Mutating a nanobody against a YdhG-like protein

A tryptophan in a surface loop is the most distinctive residue of this site on a YdhG-like domain-containing protein from Pseudomonadota. The starting binder, a 122-residue nanobody, surrounds it with side chains from its framework and all three binding loops (CDR1, CDR2 and CDR3). All structures and binding effects described here are computed, and none has been measured.

Target sequence: MTTTDPRVDAYIANAAPFARPLLERLRRDVHAACSHIDESIRWGRPVFMHQGRLIAGMAAFKQHASFGYWRASEVTGAARNDGMGQFGRLRTLDDLPPAKDIAEQVRRAVTLVDSDAPRPARPRTPRPALEMPEVMRSALAAHPAAKATFDGFPPSQRRDYVEWIVEAKREDTRDRRLAQALEWLAEGKPRHWKHMPR

Starting nanobody: QVQLVESGGGLVQAGGSLRLSCAASGRTLSDSNMGWFRQAPGKERDIVAAIIPFLGSIYYADSVKGRFTISRDNAKNTVYLQMNSLKPEDTAVYYCNAAVQLRGQGELIESWGQGTQVTVSS

Structure prediction before any mutation:
Amino acid sequence: MTTTDPRVDAYIANAAPFARPLLERLRRDVHAACSHIDESIRWGRPVFMHQGRLIAGMAAFKQHASFGYWRASEVTGAARNDGMGQFGRLRTLDDLPPAKDIAEQVRRAVTLVDSDAPRPARPRTPRPALEMPEVMRSALAAHPAAKATFDGFPPSQRRDYVEWIVEAKREDTRDRRLAQALEWLAEGKPRHWKHMPR
Amino acid sequence: QVQLVESGGGLVQAGGSLRLSCAASGRTLSDSNMGWFRQAPGKERDIVAAIIPFLGSIYYADSVKGRFTISRDNAKNTVYLQMNSLKPEDTAVYYCNAAVQLRGQGELIESWGQGTQVTVSS
Repeated sequence: MTTTDPRVDAYIANAAPFARPLLERLRRDVHAACSHIDESIRWGRPVFMHQGRLIAGMAAFKQHASFGYWRASEVTGAARNDGMGQFGRLRTLDDLPPAKDIAEQVRRAVTLVDSDAPRPARPRTPRPALEMPEVMRSALAAHPAAKATFDGFPPSQRRDYVEWIVEAKREDTRDRRLAQALEWLAEGKPRHWKHMPR
Repeated sequence: QVQLVESGGGLVQAGGSLRLSCAASGRTLSDSNMGWFRQAPGKERDIVAAIIPFLGSIYYADSVKGRFTISRDNAKNTVYLQMNSLKPEDTAVYYCNAAVQLRGQGELIESWGQGTQVTVSS
């Protein structure tokens, strides 16, 4: 799904006539490569963002246009060092690489942004749930506040508690862990709350 | 974590010149986007000029083109704004800005200086 910004429309409309088709082509090619690209104006220039993070930008000048990736060397492997943007001075459509090359670079820029994001906790495919011990099921049933907290957690946080109880090799250890789990659950706390940022 | 300190503001007659400096500490800014913004009383903070390395670009607002020059001295970790042919309309607090996107942070981080007053009398 394409998301556009009227300020980018205005920027392109106000650019020198030679630059308008260049900026329009670059804009189309960026959106064609990834459906979750947002637009903004930053530092007086159109920029393209993915999940709040900068991936690329473009500009028009009196005699040329430019396009560049925020992390150019990582995207292409061969960053330009002359300060003219990723593709040099753009004057005509022939100066642009093929659309397929732009699409590959944009997808790589998005992948770099995604790899820097906080790591997803779990795969998209649900894991089979660990079987809850009967003593834990009975204890939760007897403690409605703790059960409500437990049932409200994402599957991964529920699994953390079950795993902790199941890992106990001795019944006295299991019973102590279960008592502690009920107390933390009554306070709304996941199993690893002491290691979580606030 | 970047600290920016502006200097060079003051009172000047119309037609005069000033040079603003923005000294950065805590981090080298040679690959960062750096800019000058200004805010007149009762108005929004507006961009004046910016250095945008990843685009090979320097930006100037239309109102200052040909009169102001932004530059950077990487050895001193300092950005300058040379302001010539000053007009009363240039009267504002001028702010230095740096924009950095750190690996693993998730969002663009901006740092701002405290501002330096420029007053242009006619």

Numbering runs sequentially along each chain, without an antibody scheme. Each mutant is made from and compared with the parent sequence, meaning the best design so far.

The first mutant changes binder isoleucine 52 to tyrosine and leucine 55 to glutamine, both in CDR2. Ile52 touches the target's loop tryptophan, Trp43, and its Arg45, while Leu55 lies against target Arg45, Gly57, Met58 and Phe67. Should these mutations be made, recognition of the target is predicted to deteriorate sharply. No reliable bound arrangement emerges. Crowding at 52 or burial of a polar amide at 55 could be responsible.

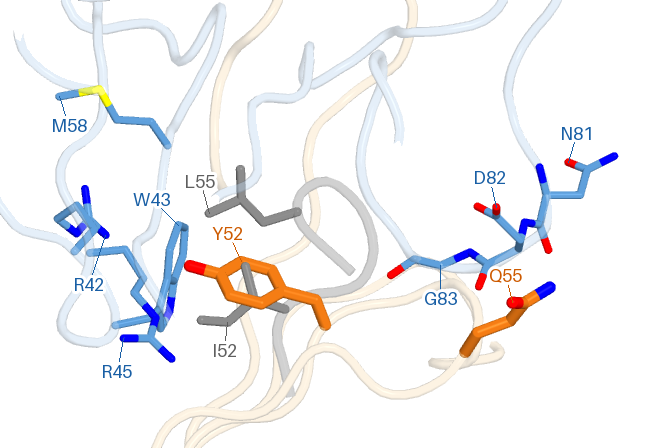
Isoleucine 52 to tyrosine and leucine 55 to glutamine, with old side chains gray, new ones orange, and target residues including Trp43, Arg45 and Met58 blue. Only one of the repeated predictions is pictured each time, with dashes for its possible hydrogen bonds; the description keeps to bonds found in a majority of the models.

The next changes binder isoleucine 52 to methionine and tyrosine 59 to leucine. Tyr59, also in CDR2, covers target Trp43, Gly44 and Arg45. The way I see it, the pair is a predicted loss for binding. Met52 keeps both of isoleucine's partners, but Leu59 reaches only Arg45, and binder Ser57 loses its hydrogen bond to that arginine. New contacts with Trp43 elsewhere apparently do not compensate.

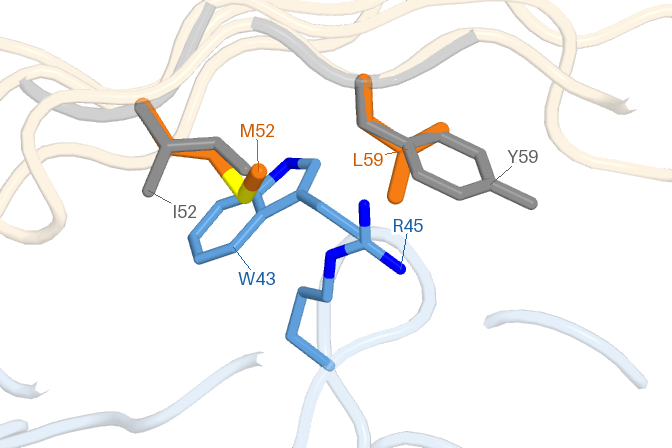
Isoleucine 52 to methionine and tyrosine 59 to leucine, beside target Trp43 and Arg45.

Binder phenylalanine 54 to tyrosine adds a hydroxyl to a CDR2 ring nestled among target Leu54, Ala56, Gly57, Gly68, Tyr69 and Trp70. Against the parent sequence, this mutation likely loses heavily on binding. The nanobody can no longer be placed with confidence. The largely nonpolar pocket probably offers the hydroxyl neither room nor a hydrogen-bond partner.

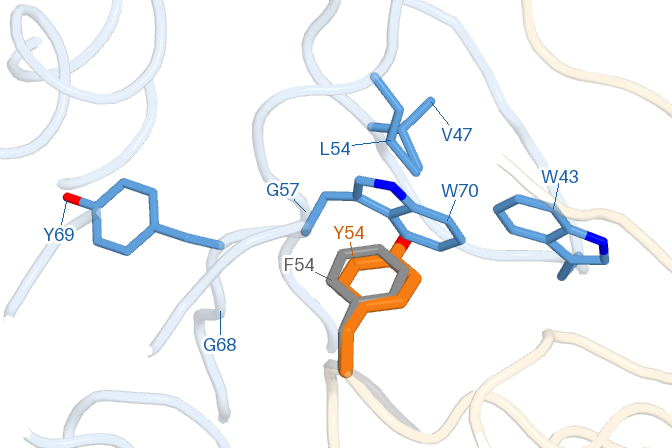
Phenylalanine 54 to tyrosine, among target Leu54, Gly57, Gly68, Tyr69 and Trp70.

Binder serine 57 to tryptophan replaces a CDR2 residue that hydrogen-bonds to target Arg45 and touches target Phe61. Once it is introduced, the modelled interaction weakens greatly. There is no dependable complex to inspect, but an indole may be too large here, and it cannot accept a hydrogen bond as serine does.

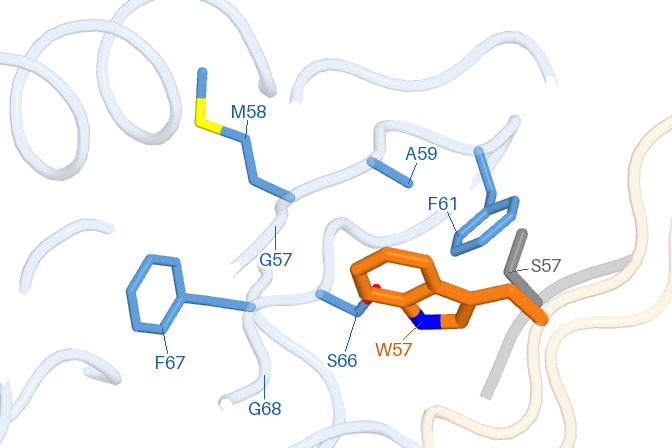
Serine 57 to tryptophan, near target Ala59, Phe61 and Ser66.

Binder tyrosine 59 to leucine now comes alone, removing the ring that spans target Trp43 to Arg45. Under this mutation, the interface is expected to become weaker. Leu59 again touches only Arg45, which loses its hydrogen bonds to binder Ser57 and the Ile58 backbone. The broad ring seems both to cover the target loop and to hold its own neighbors in register.

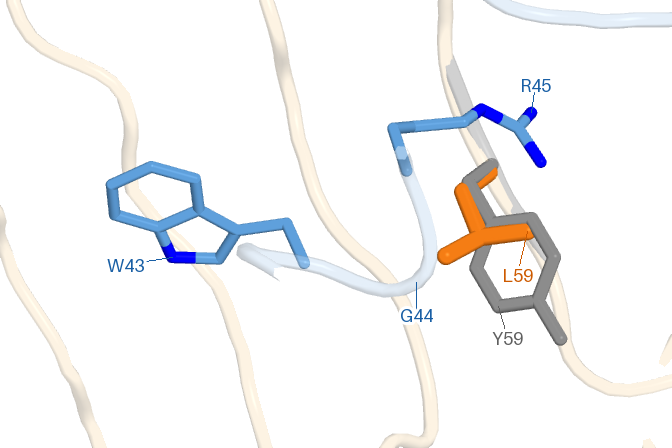
Tyrosine 59 to leucine, against target Trp43, Gly44 and Arg45.

Another mutant combines binder leucine 55 to phenylalanine, beside target Met58, with alanine 99 to serine, at a CDR3 position resting on target Trp43. Should both be made, predicted recognition deteriorates severely. No trustworthy placement results. The ring may overfill leucine's space, or the hydroxyl may sit poorly against the indole.

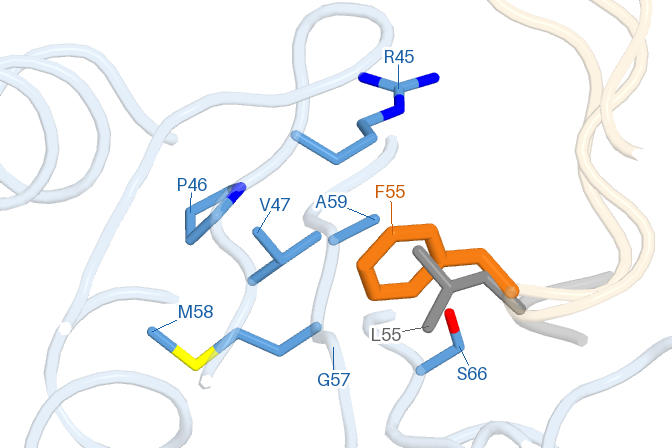
Leucine 55 to phenylalanine, near target Arg45, Gly57, Met58 and Ser66.

In the binder's CDR3, alanine 99 to glutamate is paired with glycine 106 to serine. Ala99 touches target Trp43, and the Gly106 backbone hydrogen-bonds to target Arg53. As I read the prediction, this is a loss for binding. The nanobody shifts, Glu99 forms a salt bridge with target Arg42, and Ser106 bonds to target Arg71 and Asp116. However, binder Ser57 releases target Arg45 and binder Leu108 leaves Trp43. A carboxylate pressed against the indole may cost more than its salt bridge returns.

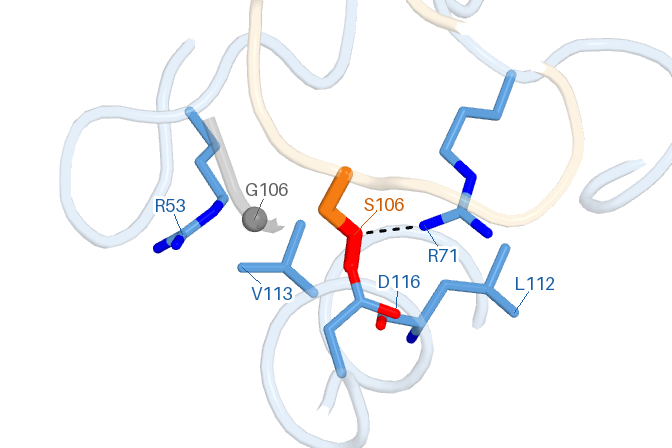
Glycine 106 to serine, near target Arg53, Arg71 and Asp116.

Binder leucine 55 to glycine comes with glycine 104 to asparagine. Leu55 fills the space by target Met58 and Phe67, whereas Gly104 in CDR3 only grazes target Arg53 and Asp116. Against the parent sequence, the pair is predicted to lose badly on binding. The bound position becomes uncertain. Emptying leucine's space is the more plausible cause, though asparagine may contribute.

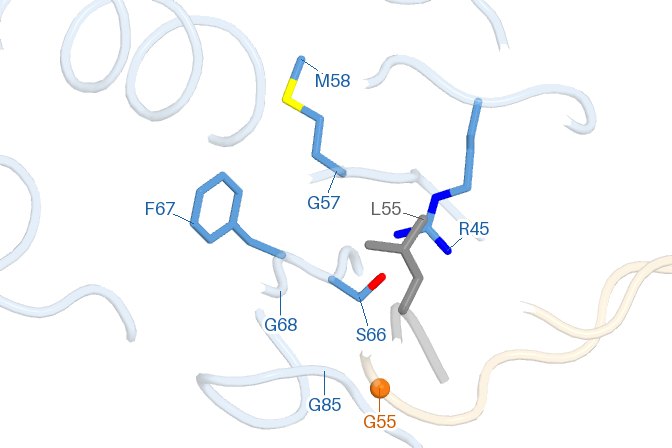
Leucine 55 to glycine, with target Arg45, Gly57, Met58 and Phe67.

Binder glycine 106 to serine returns beside target Arg53, this time with leucine 108 to glutamate, at a CDR3 position touching target Trp43. Once these are introduced, the computed interaction strengthens. In a shifted pose, Ser106 hydrogen-bonds to target Arg71 and Asp116, while Glu108 forms a salt bridge with target Arg42 and touches target Trp70. Since Ser106 also appears in a losing mutant, the placement of the acid may be what matters. Both mutations enter the parent sequence.

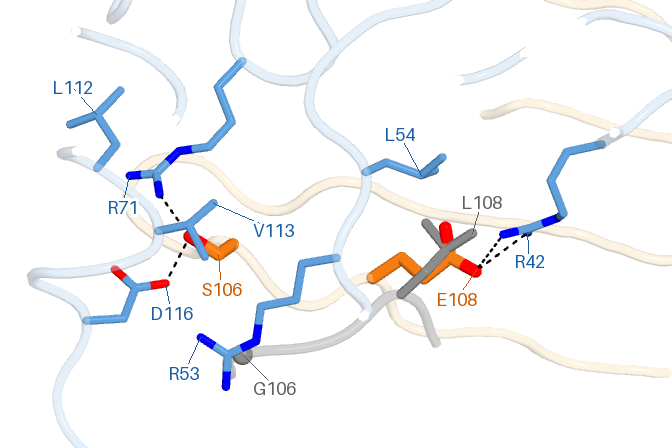
Glycine 106 to serine and leucine 108 to glutamate, with target Arg42, Arg53, Arg71 and Asp116.

Next come binder alanine 99 to leucine and glutamate 107 to arginine. Ala99 sits on target Trp43, and Glu107 in CDR3 touches target Arg53 and pairs with target Arg119. Under these mutations, the interface is predicted to become stronger. The pose moves again, and Leu99 reaches both Trp43 and target Trp70. Arg107 gives up the salt bridge and brings like charge near Arg53, so the added nonpolar packing is the likelier benefit, although neither mutation is tested alone. Both are carried forward.

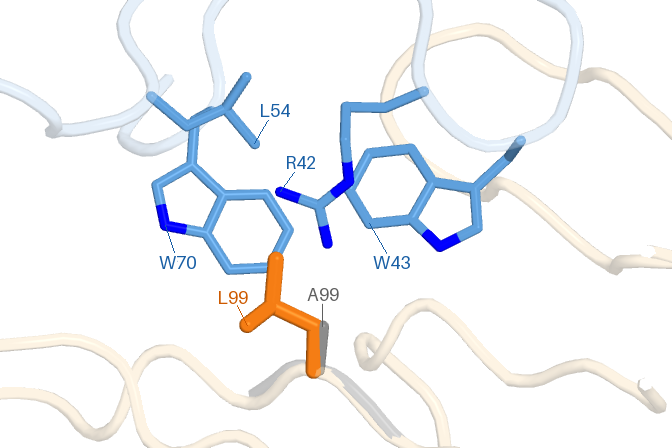
Alanine 99 to leucine, with target Trp43 and Trp70.

Binder serine 32 to tyrosine alters a CDR1 residue with no lasting target contact. Should it be made, recognition is expected to deteriorate. Tyr32 finds no steady partner either, so the contacts do not explain the result.

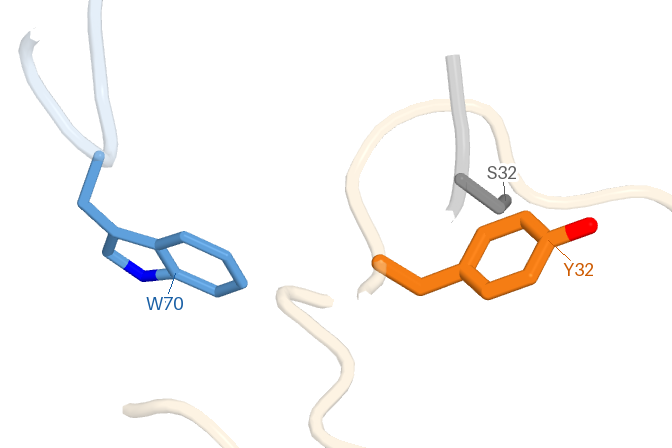
Serine 32 to tyrosine, shown with target Trp70.

Binder asparagine 33 to proline changes the adjacent CDR1 residue, which leans on target Trp43. The way I see it, this is a predicted gain for binding. Pro33 touches both Trp43 and target Trp70, although binder Phe54 loses some packing and binder Gln101 a hydrogen bond. A compact nonpolar ring probably suits the two indoles better than an amide does, and it may also stiffen the loop. Proline joins the parent sequence.

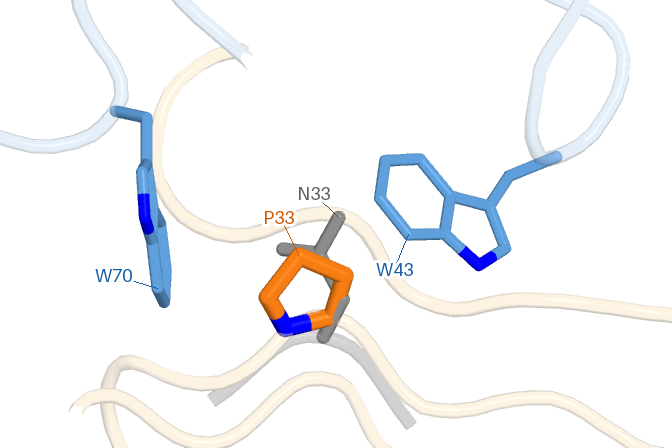
Asparagine 33 to proline, beside target Trp43 and Trp70.

Binder serine 106 to glycine and glutamate 108 to leucine restore two starting residues. At this stage Ser106 bonds to target Arg53, Arg71 and Asp116, and Glu108 has a salt bridge with Arg53 and a hydrogen bond to the target's Leu54 backbone. Against the parent sequence, the reversal likely loses on binding by a wide margin. Gly106 still makes backbone bonds and Leu108 still packs, but the polar side-chain links disappear, suggesting that together they anchor CDR3.

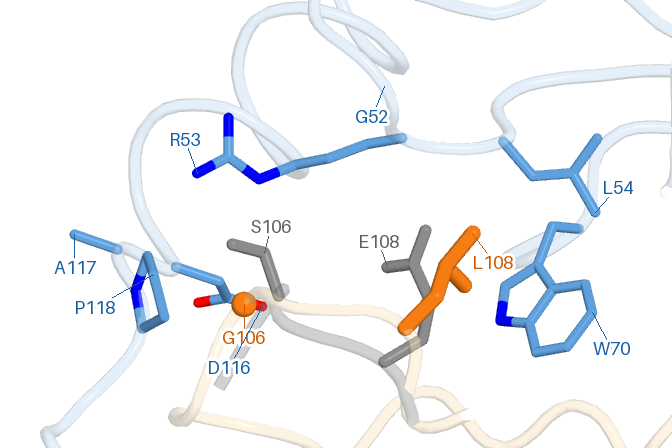
Serine 106 to glycine and glutamate 108 to leucine, near target Arg53, Leu54, Trp70 and Asp116.

Binder glycine 56 to asparagine adds a side chain where the CDR2 backbone bonds to that of target Gly83. Once it is introduced, the modelled interaction persists essentially unaltered. Asn56 bonds to the Gly83 backbone and also touches target Met84, perhaps only repaying the cost of ordering and desolvating its amide. The parent sequence keeps glycine.

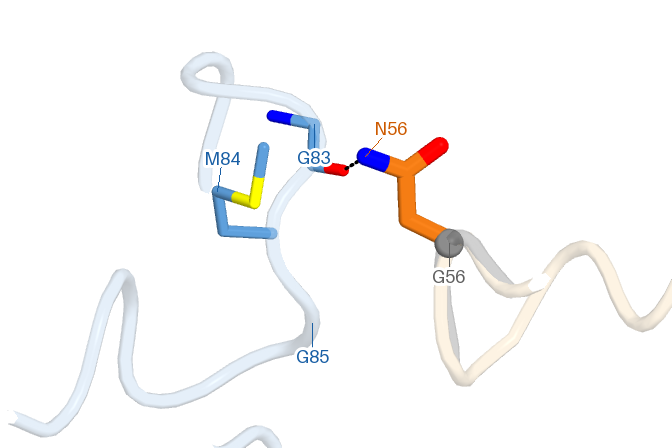
Glycine 56 to asparagine, alongside target Gly83, Met84 and Gly85.

Binder leucine 55 to valine is combined with asparagine 97 to aspartate. Leu55 contacts target Arg45, Gly57, Met58 and Phe67, while Asn97 in CDR3 just brushes target Trp43. Under this pair, the computed interface becomes much weaker. Val55 falls short of Arg45 and Phe67, and Asp97 stays at the margin of Trp43. Lost packing, an unpaired charge or both could account for the drop.

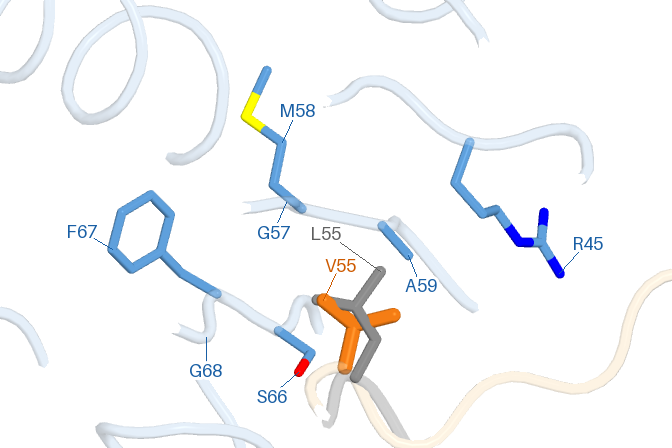
Leucine 55 to valine, among target Arg45, Gly57, Met58 and Phe67.

Binder phenylalanine 54 to glutamine accompanies serine 106 to threonine. Phe54 now touches target Trp43, Leu54, Gly68, Tyr69 and Trp70, and Ser106 bonds to target Arg53, Arg71 and Asp116. Should both be made, recognition is predicted to deteriorate. The nanobody shifts, Gln54 retains only Trp70, and Thr106 hydrogen-bonds only to Asp116. The poorly filled pocket probably matters, but so may the loosened CDR3.

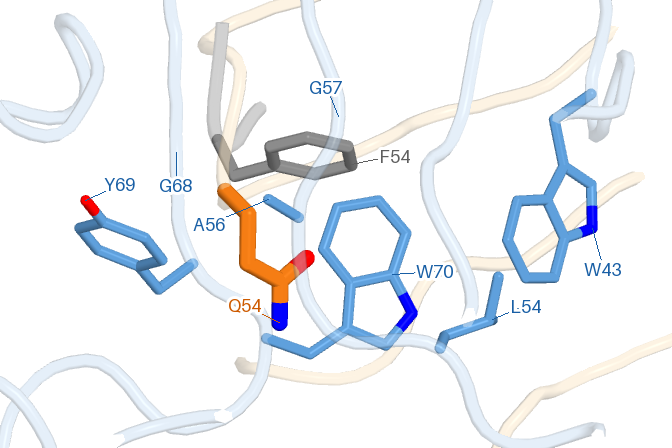
Phenylalanine 54 to glutamine, with target Trp43, Leu54, Gly68, Tyr69 and Trp70.

Binder tyrosine 59 to valine puts a short branched side chain in place of the ring over target Trp43, Gly44 and Arg45. As I read the prediction, it is a large loss for binding. The pose shifts, Val59 touches only Arg45, and the binder's Ile58 backbone loses its bond to that arginine. Like leucine, valine appears unable to span the loop.

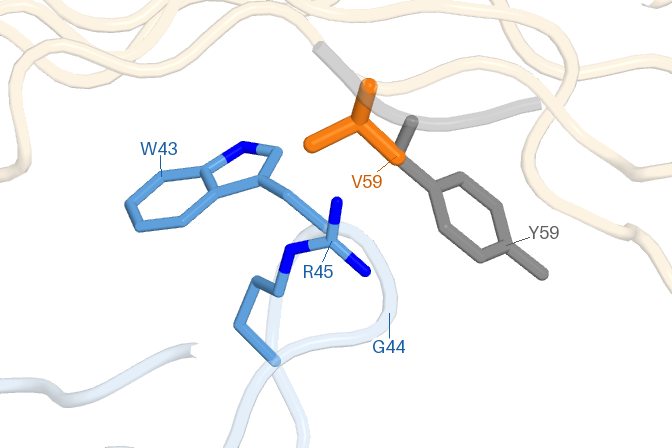
Tyrosine 59 to valine, against target Trp43, Gly44 and Arg45.

The best design overall carries asparagine 33 to proline, alanine 99 to leucine, glycine 106 to serine, glutamate 107 to arginine and leucine 108 to glutamate. Its interface is modelled with confidence, and it is predicted to bind far better than the starting nanobody.

Final sequence: QVQLVESGGGLVQAGGSLRLSCAASGRTLSDSPMGWFRQAPGKERDIVAAIIPFLGSIYYADSVKGRFTISRDNAKNTVYLQMNSLKPEDTAVYYCNALVQLRGQSREIESWGQGTQVTVSS

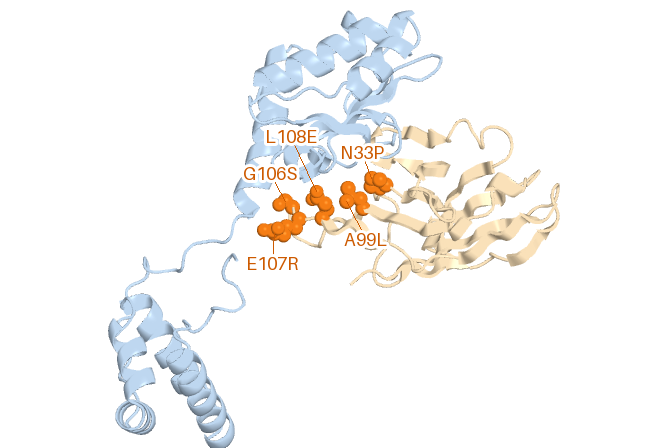
The whole final complex, with the target pale blue, the binder pale orange and the side chains that differ from the start as orange spheres.

Against this target, the predictions favor keeping the binder's CDR2 core: phenylalanine at 54 in the pocket by target Trp70, leucine at 55 against target Met58 and Phe67, a small hydrogen-bonding residue at 57 for target Arg45, and tyrosine at 59 across the Trp43 loop. Every mutant altering Leu55 fares far worse, though each also carries a second mutation.

The predicted gains lie in CDR1 and CDR3. They favor nonpolar side chains that touch both target tryptophans, namely proline at 33 and, on less direct evidence, leucine at 99. They also favor serine at 106 together with glutamate at 108, facing target Arg53, Arg71 and Asp116. Arg107 is retained without separate evidence that it helps. The predictions argue against polar groups at 54, resizing 55, bulk at 57, shorter aliphatic residues at 59, tyrosine at 32 and, more tentatively, polar or charged side chains at 99 against target Trp43.